Q: The site on this Kingella denitrificans protein, a lysozyme inhibitor LprI N-terminal domain-containing protein, is mostly helical and mixes greasy side chains with charged ones. How can a nanobody cover the former without burying the latter unpaired?

The target: MKKYFISMMLLPALAMADGGELARCEQTFRDNMDIMAFPMYCTQNPTTPAQDAALQRHLEALNRCEAFAKRLPQTQYNQMMARLDAYVKPAALKVRALSDRPQEFQQYCTEQLGKAARLLQKY

The starting nanobody: QVQLQESGGGLVQAGDSLRLSCAASGRYASAFSMGWFRQAPGKEREFVAASGGRTSYGDSVKGRFTISRNNAKNTVYLQMNSLKPEDTAVYYCVAWLRFRFGGNYEEDDFDYWGQGTQVTVSS

Computed backbone of the complex, before any changes:
């Protein structure tokens, strides 16, 4: 078992994706959707200096994770893309359904901006 | 939120090379995925290239065009080699606040568009 694992770790570079890094970076990409993409059409207040610092750390994590994604084997990359699309699709449909409902859209924005602020605190 | 400024278009002869640049500015410019679309006379807008987790290319430009990005300058570049008259189009810089790897790049998702730069390839 241990000898076989060592041999597998030395074989093809295409099979050496770090599963822990994959999960962490997939979460970082999901956070980017919740922090940046989903509140995009909402009126946003100016950020505080603490929020700007947290945003910078999030952007640095995003850049590292994009570099990691470039090294993924094609099958794992495609699977991650499919999971990210499934995460985004319900939110995109909800925003479209609210386009002519100003009060419901305002509630959506209150919730999404709150979620974005809370997620930034983890960075 | 994000403004895009293209440069580098012009008139060239078939077989020539040309390099387009697009600088992104605004509050969250560094968190965007960036890419290029083009629109030839009388045709629909066509995906050309995307920079992000992995580079992607439209089938008609694979092997001839290369996209790259300078994250420090929030600037994306399109190196166009072996240009053909069929490459004549207005080239639009685009930015997605939405993280998408491969799949369907729809022009009406969360994107910002530059004003476009004309590339004309004479035979």

A: It needs complementary shape and chemistry. Every structure and outcome here is a computed prediction for the interface, not a measurement. Numbering runs sequentially along each chain, without an antibody scheme, and mutations are always in the nanobody.

Q: Is glutamate 107 to proline, in CDR3, worth pursuing?

A: Not for binding, which is predicted to be about unchanged. Neither this mutant nor the parent sequence has a reliable pose, so there are no contacts to compare.

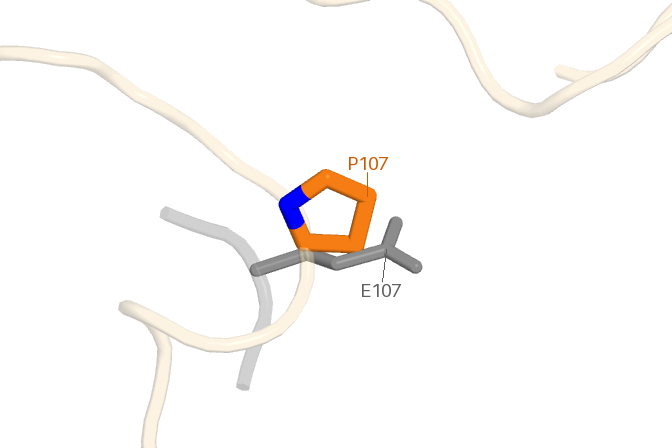
Glutamate 107 to proline, with old side chains gray, new ones orange and target residues blue, though none is near enough to appear here. Here and below, any dashes link polar atoms that lie close in one sampled model; the text follows the consensus of the predictions, so the two can differ.

Q: Which way does binding move with tyrosine 112 to glycine, in CDR3?

A: The prediction stays flat. An aromatic ring goes, but the placement remains uncertain.

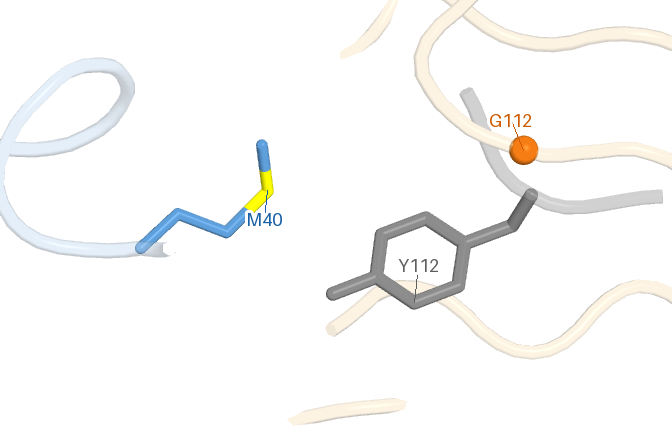
Tyrosine 112 to glycine, with target Met40.

Q: Is arginine 54 to tryptophan, in CDR2, expected to enhance or reduce affinity?

A: It is expected to reduce it. A flexible cation becomes a bulky ring, though no trustworthy pose shows why that matters.

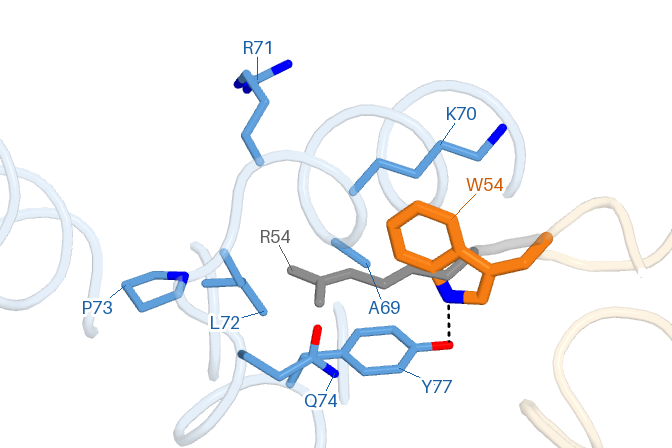
Arginine 54 to tryptophan, with target Ala69 through Gln74 and Tyr77.

Q: Evaluate arginine 98 to leucine, in CDR3.

A: Predicted affinity decreases. Leucine gives up charge and side-chain hydrogen bonding, but the pose is still unresolved.

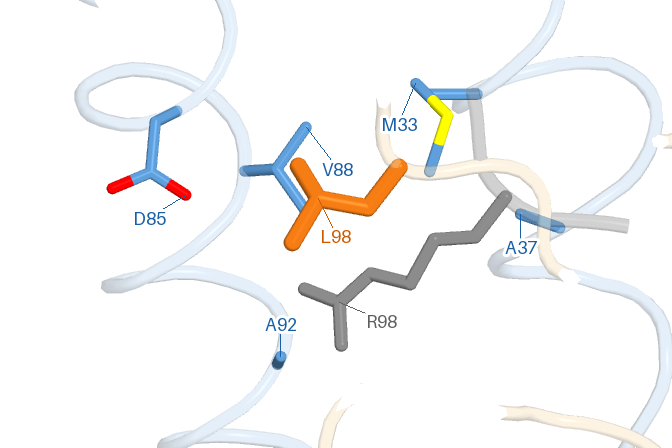
Arginine 98 to leucine, with target Met33, Asp85 and Val88.

Q: Should arginine 98 to proline bind worse than the parent sequence?

A: Yes, in the prediction, again without a dependable pose. Both replacements remove arginine's charge and reach, a possible common cause. The starting sequence remains the parent.

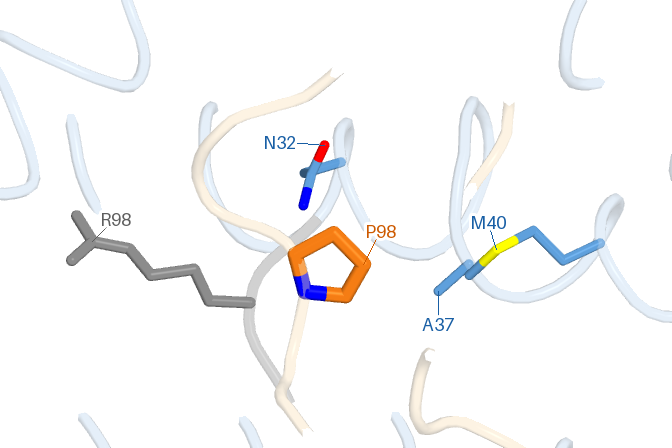
Arginine 98 to proline, the old binder laid onto the new pose, with target Asn32, Ala37 and Met40.

Q: Keep or cut the combination of phenylalanine 32 to tyrosine, leucine 97 to isoleucine, phenylalanine 99 to glycine and phenylalanine 101 to proline?

A: Keep; predicted binding improves greatly, making this the parent sequence. A credible pose appears. In CDR1, Tyr32 grazes target Met36, Ala37 and Met40. In CDR3, Ile97 packs against target Asn32, Met33, Met36 and Ala37, Gly99 skims target Phe29, Met81 and Leu84, and Pro101 rests on Met81. Shedding two rings may let the loop settle, but no single mutation can take the credit.

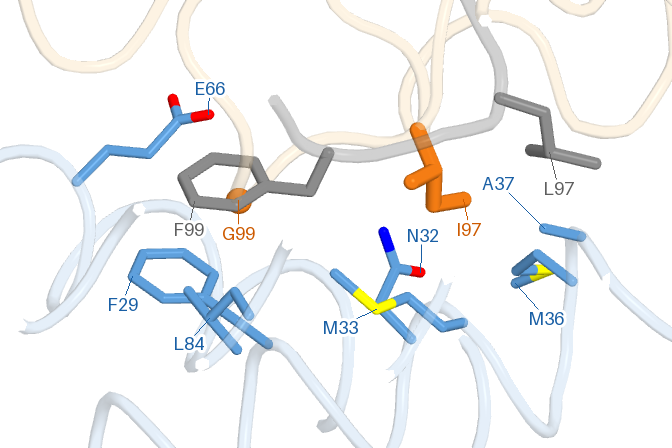
Leucine 97 to isoleucine and phenylalanine 99 to glycine, with target Phe29, Met33, Met36 and Leu84.

Q: Is proline 101 to isoleucine worth pursuing?

A: No, it is predicted to bind worse. Isoleucine only brushes target Met81, where proline packed, and binder Arg27 loses its packing on target Thr47 and salt bridge to Asp52. Proline's rigidity may help seat the binder.

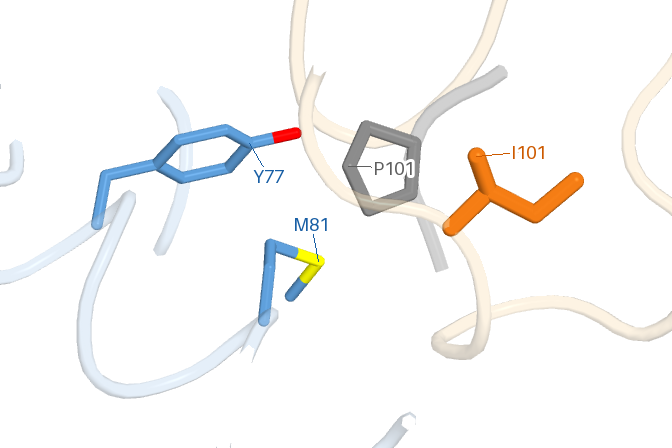
Proline 101 to isoleucine, with target Tyr77 and Met81.

Q: Where does tyrosine 32 to aspartate take binding?

A: Sharply downward in the prediction, and the pose becomes unreliable. Tyrosine lay lightly against target Met36, Ala37 and Met40, a nonpolar patch that probably accommodates a carboxylate poorly.

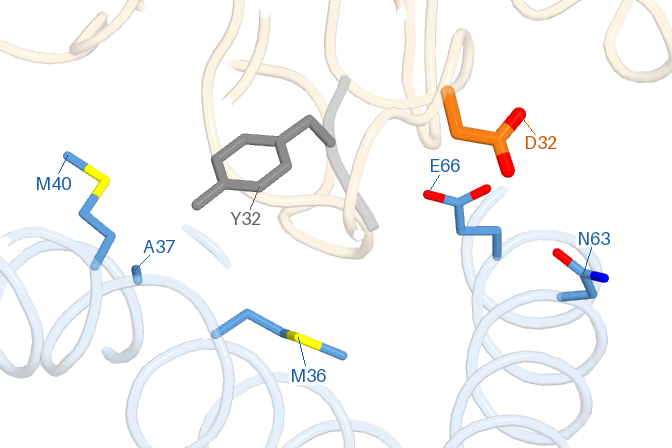
Tyrosine 32 to aspartate, laid onto the earlier pose, with target Met36, Ala37 and Met40.

Q: Is aspartate 109 to asparagine, in CDR3, enhancing or reducing?

A: It is expected to enhance affinity, and becomes the parent sequence. Aspartate only grazed target Arg96, and asparagine has no persistent partner, so the contacts do not explain the gain.

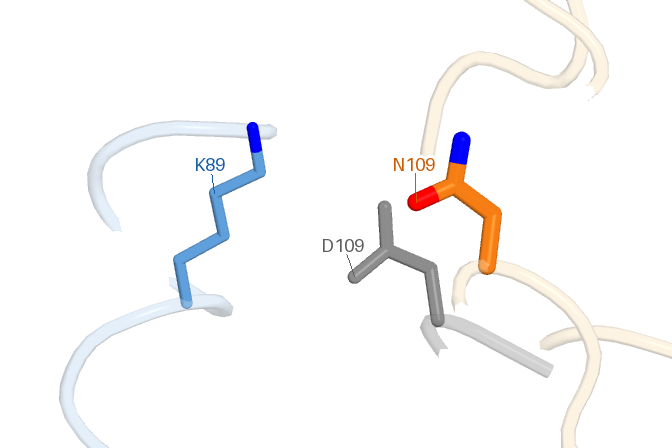
Aspartate 109 to asparagine, with target Lys89.

Q: Assess glycine 53 to asparagine, in CDR2.

A: Predicted affinity hardly changes, so glycine stays. Light contact with target Glu66, Lys70 and Tyr77 becomes packing on Tyr77. Binder Tyr32 and Arg54 gain hydrogen bonds to the backbone of target Met36 and Lys70, respectively, without net benefit.

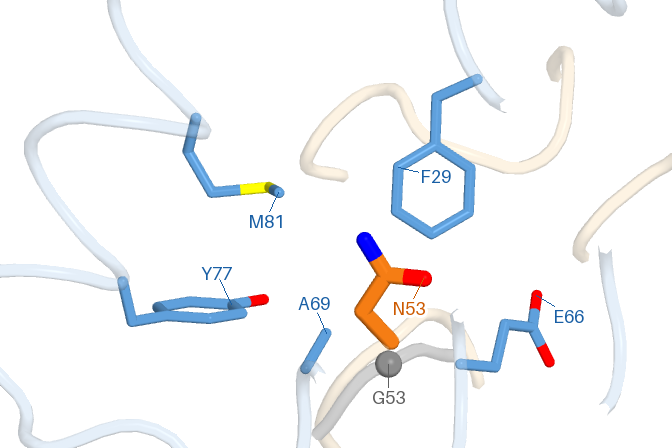
Glycine 53 to asparagine, with target Glu66, Ala69 and Tyr77.

Q: Should combining arginine 27 to histidine, alanine 31 to lysine, arginine 98 to histidine and proline 101 to isoleucine weaken binding?

A: Yes, greatly, by prediction, leaving no reliable pose. In the parent's CDR1, Arg27 hydrogen-bonds to target Thr47 and Ala31 fits against target Met36. Arg98 hydrogen-bonds to target Asn63 and pairs with Glu66, which shorter, mostly neutral histidine would struggle to do. The proline replacement already hurt alone, but the blame cannot be apportioned.

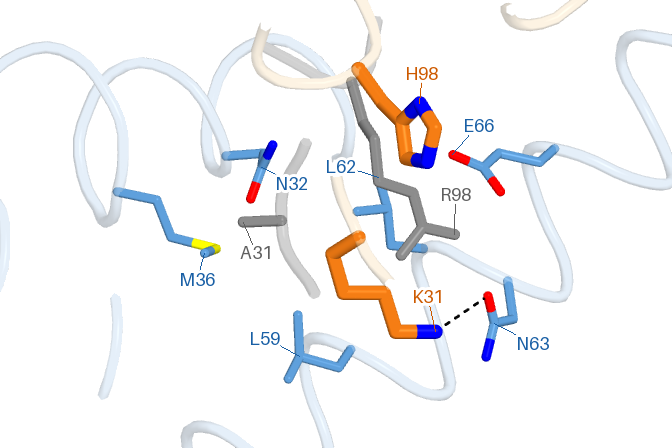
Arginine 98 to histidine and alanine 31 to lysine, with target Asn32, Met36, Asn63 and Glu66.

Q: Your call on glycine 53 to glutamine?

A: Indifferent; predicted binding is flat, and glycine stays. Glutamine packs on target Ala69 and Tyr77, which glycine at most brushed. As with asparagine, the packing may merely offset the cost of confining a polar side chain.

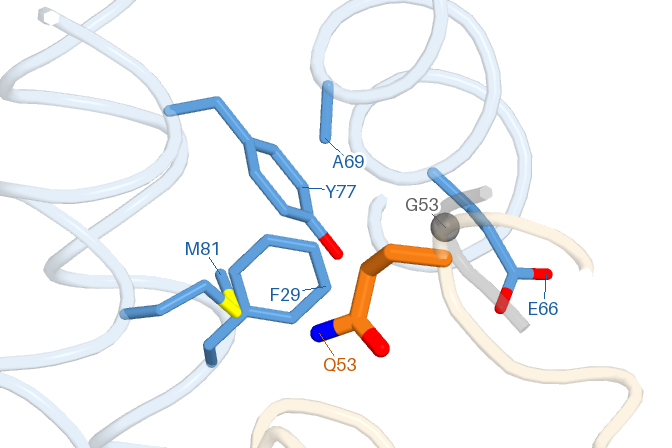
Glycine 53 to glutamine, with target Ala69 and Tyr77.

Q: Is isoleucine 97 to leucine worth pursuing?

A: Yes, it is predicted to bind better, and becomes the parent sequence. Restoring the original leucine moves packing from target Asn32, Met33 and Ala37 to Met36 and Met40. Binder Tyr28 gains packing on target Pro39, and Tyr32 on Met40, although binder Arg100 loses its salt bridge to target Asp85 and Tyr112 leaves Met40. Branching farther from the backbone may suit the methionines better.

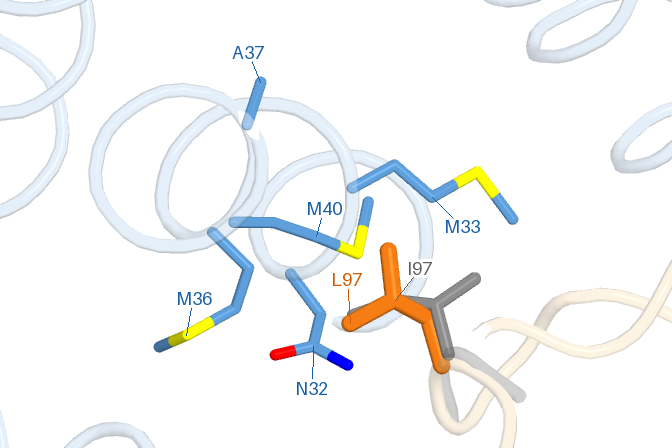
Isoleucine 97 to leucine, with target Met33, Met36 and Met40.

Q: Which way does binding go with tyrosine 28 to phenylalanine, arginine 54 to phenylalanine, leucine 97 to valine and aspartate 108 to serine together?

A: Steeply downward in the prediction, with no dependable pose. Phenylalanine cannot supply Arg54's hydrogen bonds to target Gln74 and the backbone of Ala69, Lys70 and Leu72. Valine shortens the reach toward the methionines, position 28 loses its hydroxyl, and Asp108 had no stable partner. Their separate effects are unknown.

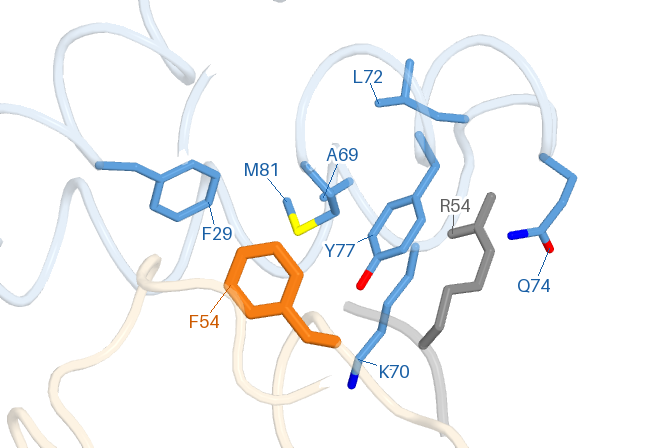
Arginine 54 to phenylalanine, with target Ala69, Lys70, Leu72 and Gln74.

Q: What is expected from glycine 53 to lysine, leucine 97 to tyrosine, glycine 99 to phenylalanine and arginine 100 to tryptophan together?

A: Greatly reduced affinity. Tyr97 and Trp100 spread farther over the target's Met33 to Met40 stretch, Phe99 lands on target Leu62 and Glu66, and Lys53 just grazes target Tyr77. Meanwhile, binder Tyr28, Ser30 and Ala31 lose contacts with target Pro39, Leu59 and Asn32, respectively. The combined bulk may displace CDR1.

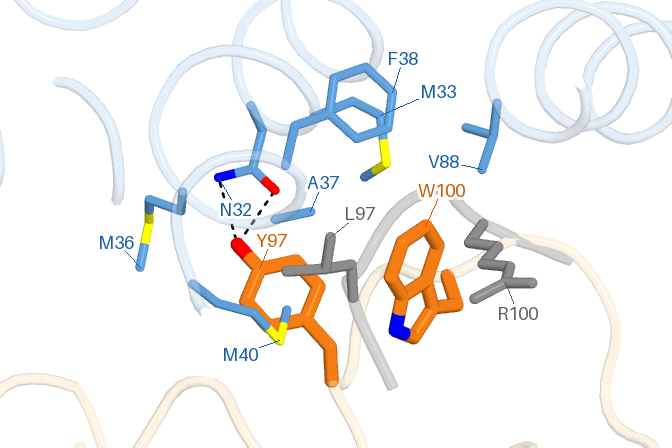
Leucine 97 to tyrosine and arginine 100 to tryptophan, with target Met33, Met36, Met40 and Val88.

Q: Evaluate glycine 99 to serine.

A: Predicted affinity falls sharply. Serine packs on target Phe29, which glycine only skimmed, but binder Ser30 leaves target Leu59, Ala31 loses its backbone hydrogen bond to target Asn32, and Tyr32 leaves target Met40. The phenylalanine-containing mutant shared the first two losses, suggesting the loop needs glycine's smallness or backbone freedom.

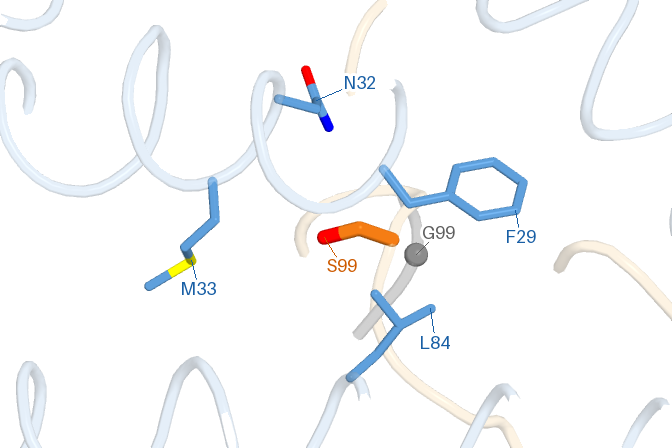
Glycine 99 to serine, with target Phe29, Met33 and Leu84.

Q: Should tyrosine 28 to asparagine, in CDR1, bind worse than the parent sequence?

A: Yes, it is predicted to be much worse. The ring spanned target Met36, Pro39 and Leu55, whereas asparagine reaches only Met36. Binder Tyr32 and Leu97 also lose target Met40, so the ring probably supports neighbouring packing.

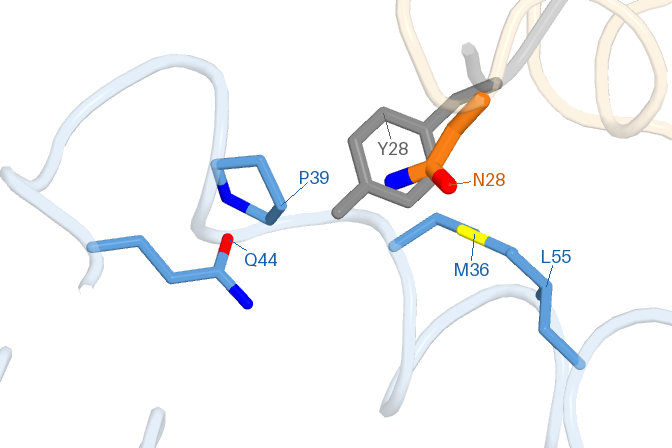
Tyrosine 28 to asparagine, with target Met36, Pro39 and Leu55.

Q: Keep or cut glycine 52 to tyrosine, arginine 54 to serine, arginine 100 to valine and aspartate 111 to isoleucine together?

A: Cut; predicted binding worsens greatly and the pose is uncertain. Tyrosine may crowd target Glu66 and Lys70, which Gly52 brushed, and serine is probably too short for Arg54's hydrogen bonds. Arg100's packing on target Met33 and Val88, and Asp111's on Met40, are also at stake. No single cause is isolated.

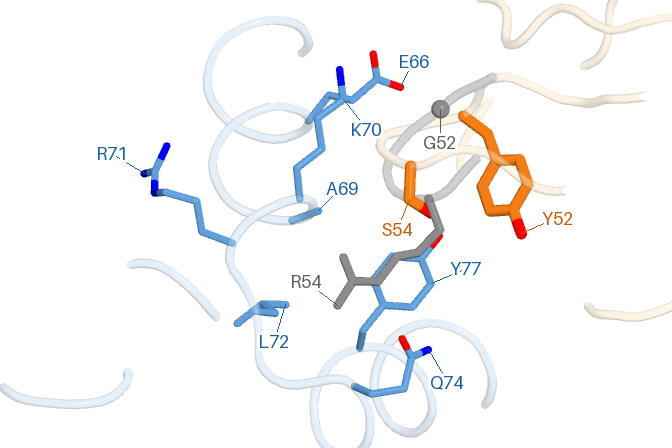
Arginine 54 to serine and glycine 52 to tyrosine, laid onto the earlier pose, with target Glu66, Lys70 and Gln74.

Q: Which design is best overall?

A: The one with Leu97 restored, predicted to bind far better than the start. It carries Tyr32, Gly99, Pro101 and Asn109.

Its sequence: QVQLQESGGGLVQAGDSLRLSCAASGRYASAYSMGWFRQAPGKEREFVAASGGRTSYGDSVKGRFTISRNNAKNTVYLQMNSLKPEDTAVYYCVAWLRGRPGGNYEEDNFDYWGQGTQVTVSS

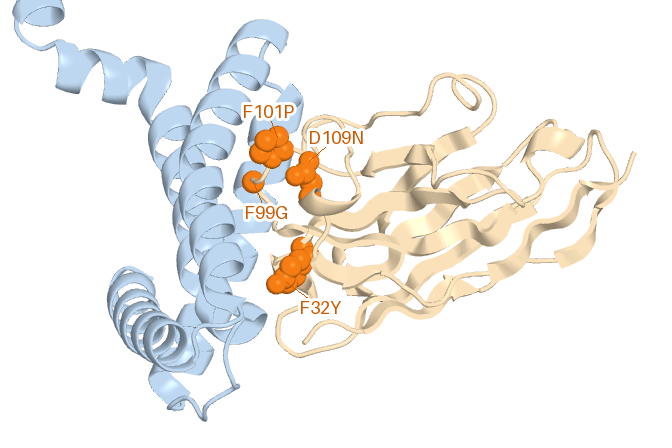
The final complex, target pale blue and binder pale orange, with side chains that differ from the start as orange spheres.

Q: What does this target want from a binder?

A: The predictions favor nonpolar packing around target Met36, Pro39 and Met40, supplied by binder Tyr28, Ala31, Tyr32 and Leu97. Long arginines serve the polar surroundings: binder Arg27 meets target Thr47 and Asp52, Arg54 the backbone around target Lys70, and Arg98 target Asn63 and Glu66. CDR3 does best with glycine at 99, proline at 101 and neutral asparagine at 109.

They disfavor aspartate at binder position 32, a small polar residue at 28, even a small side chain at 99, and replacing Arg54 or Arg98, though that last evidence comes from uncertain poses and combined mutations. Extra packing at 53 brings no predicted gain, and added bulk is best avoided where it disturbs CDR1.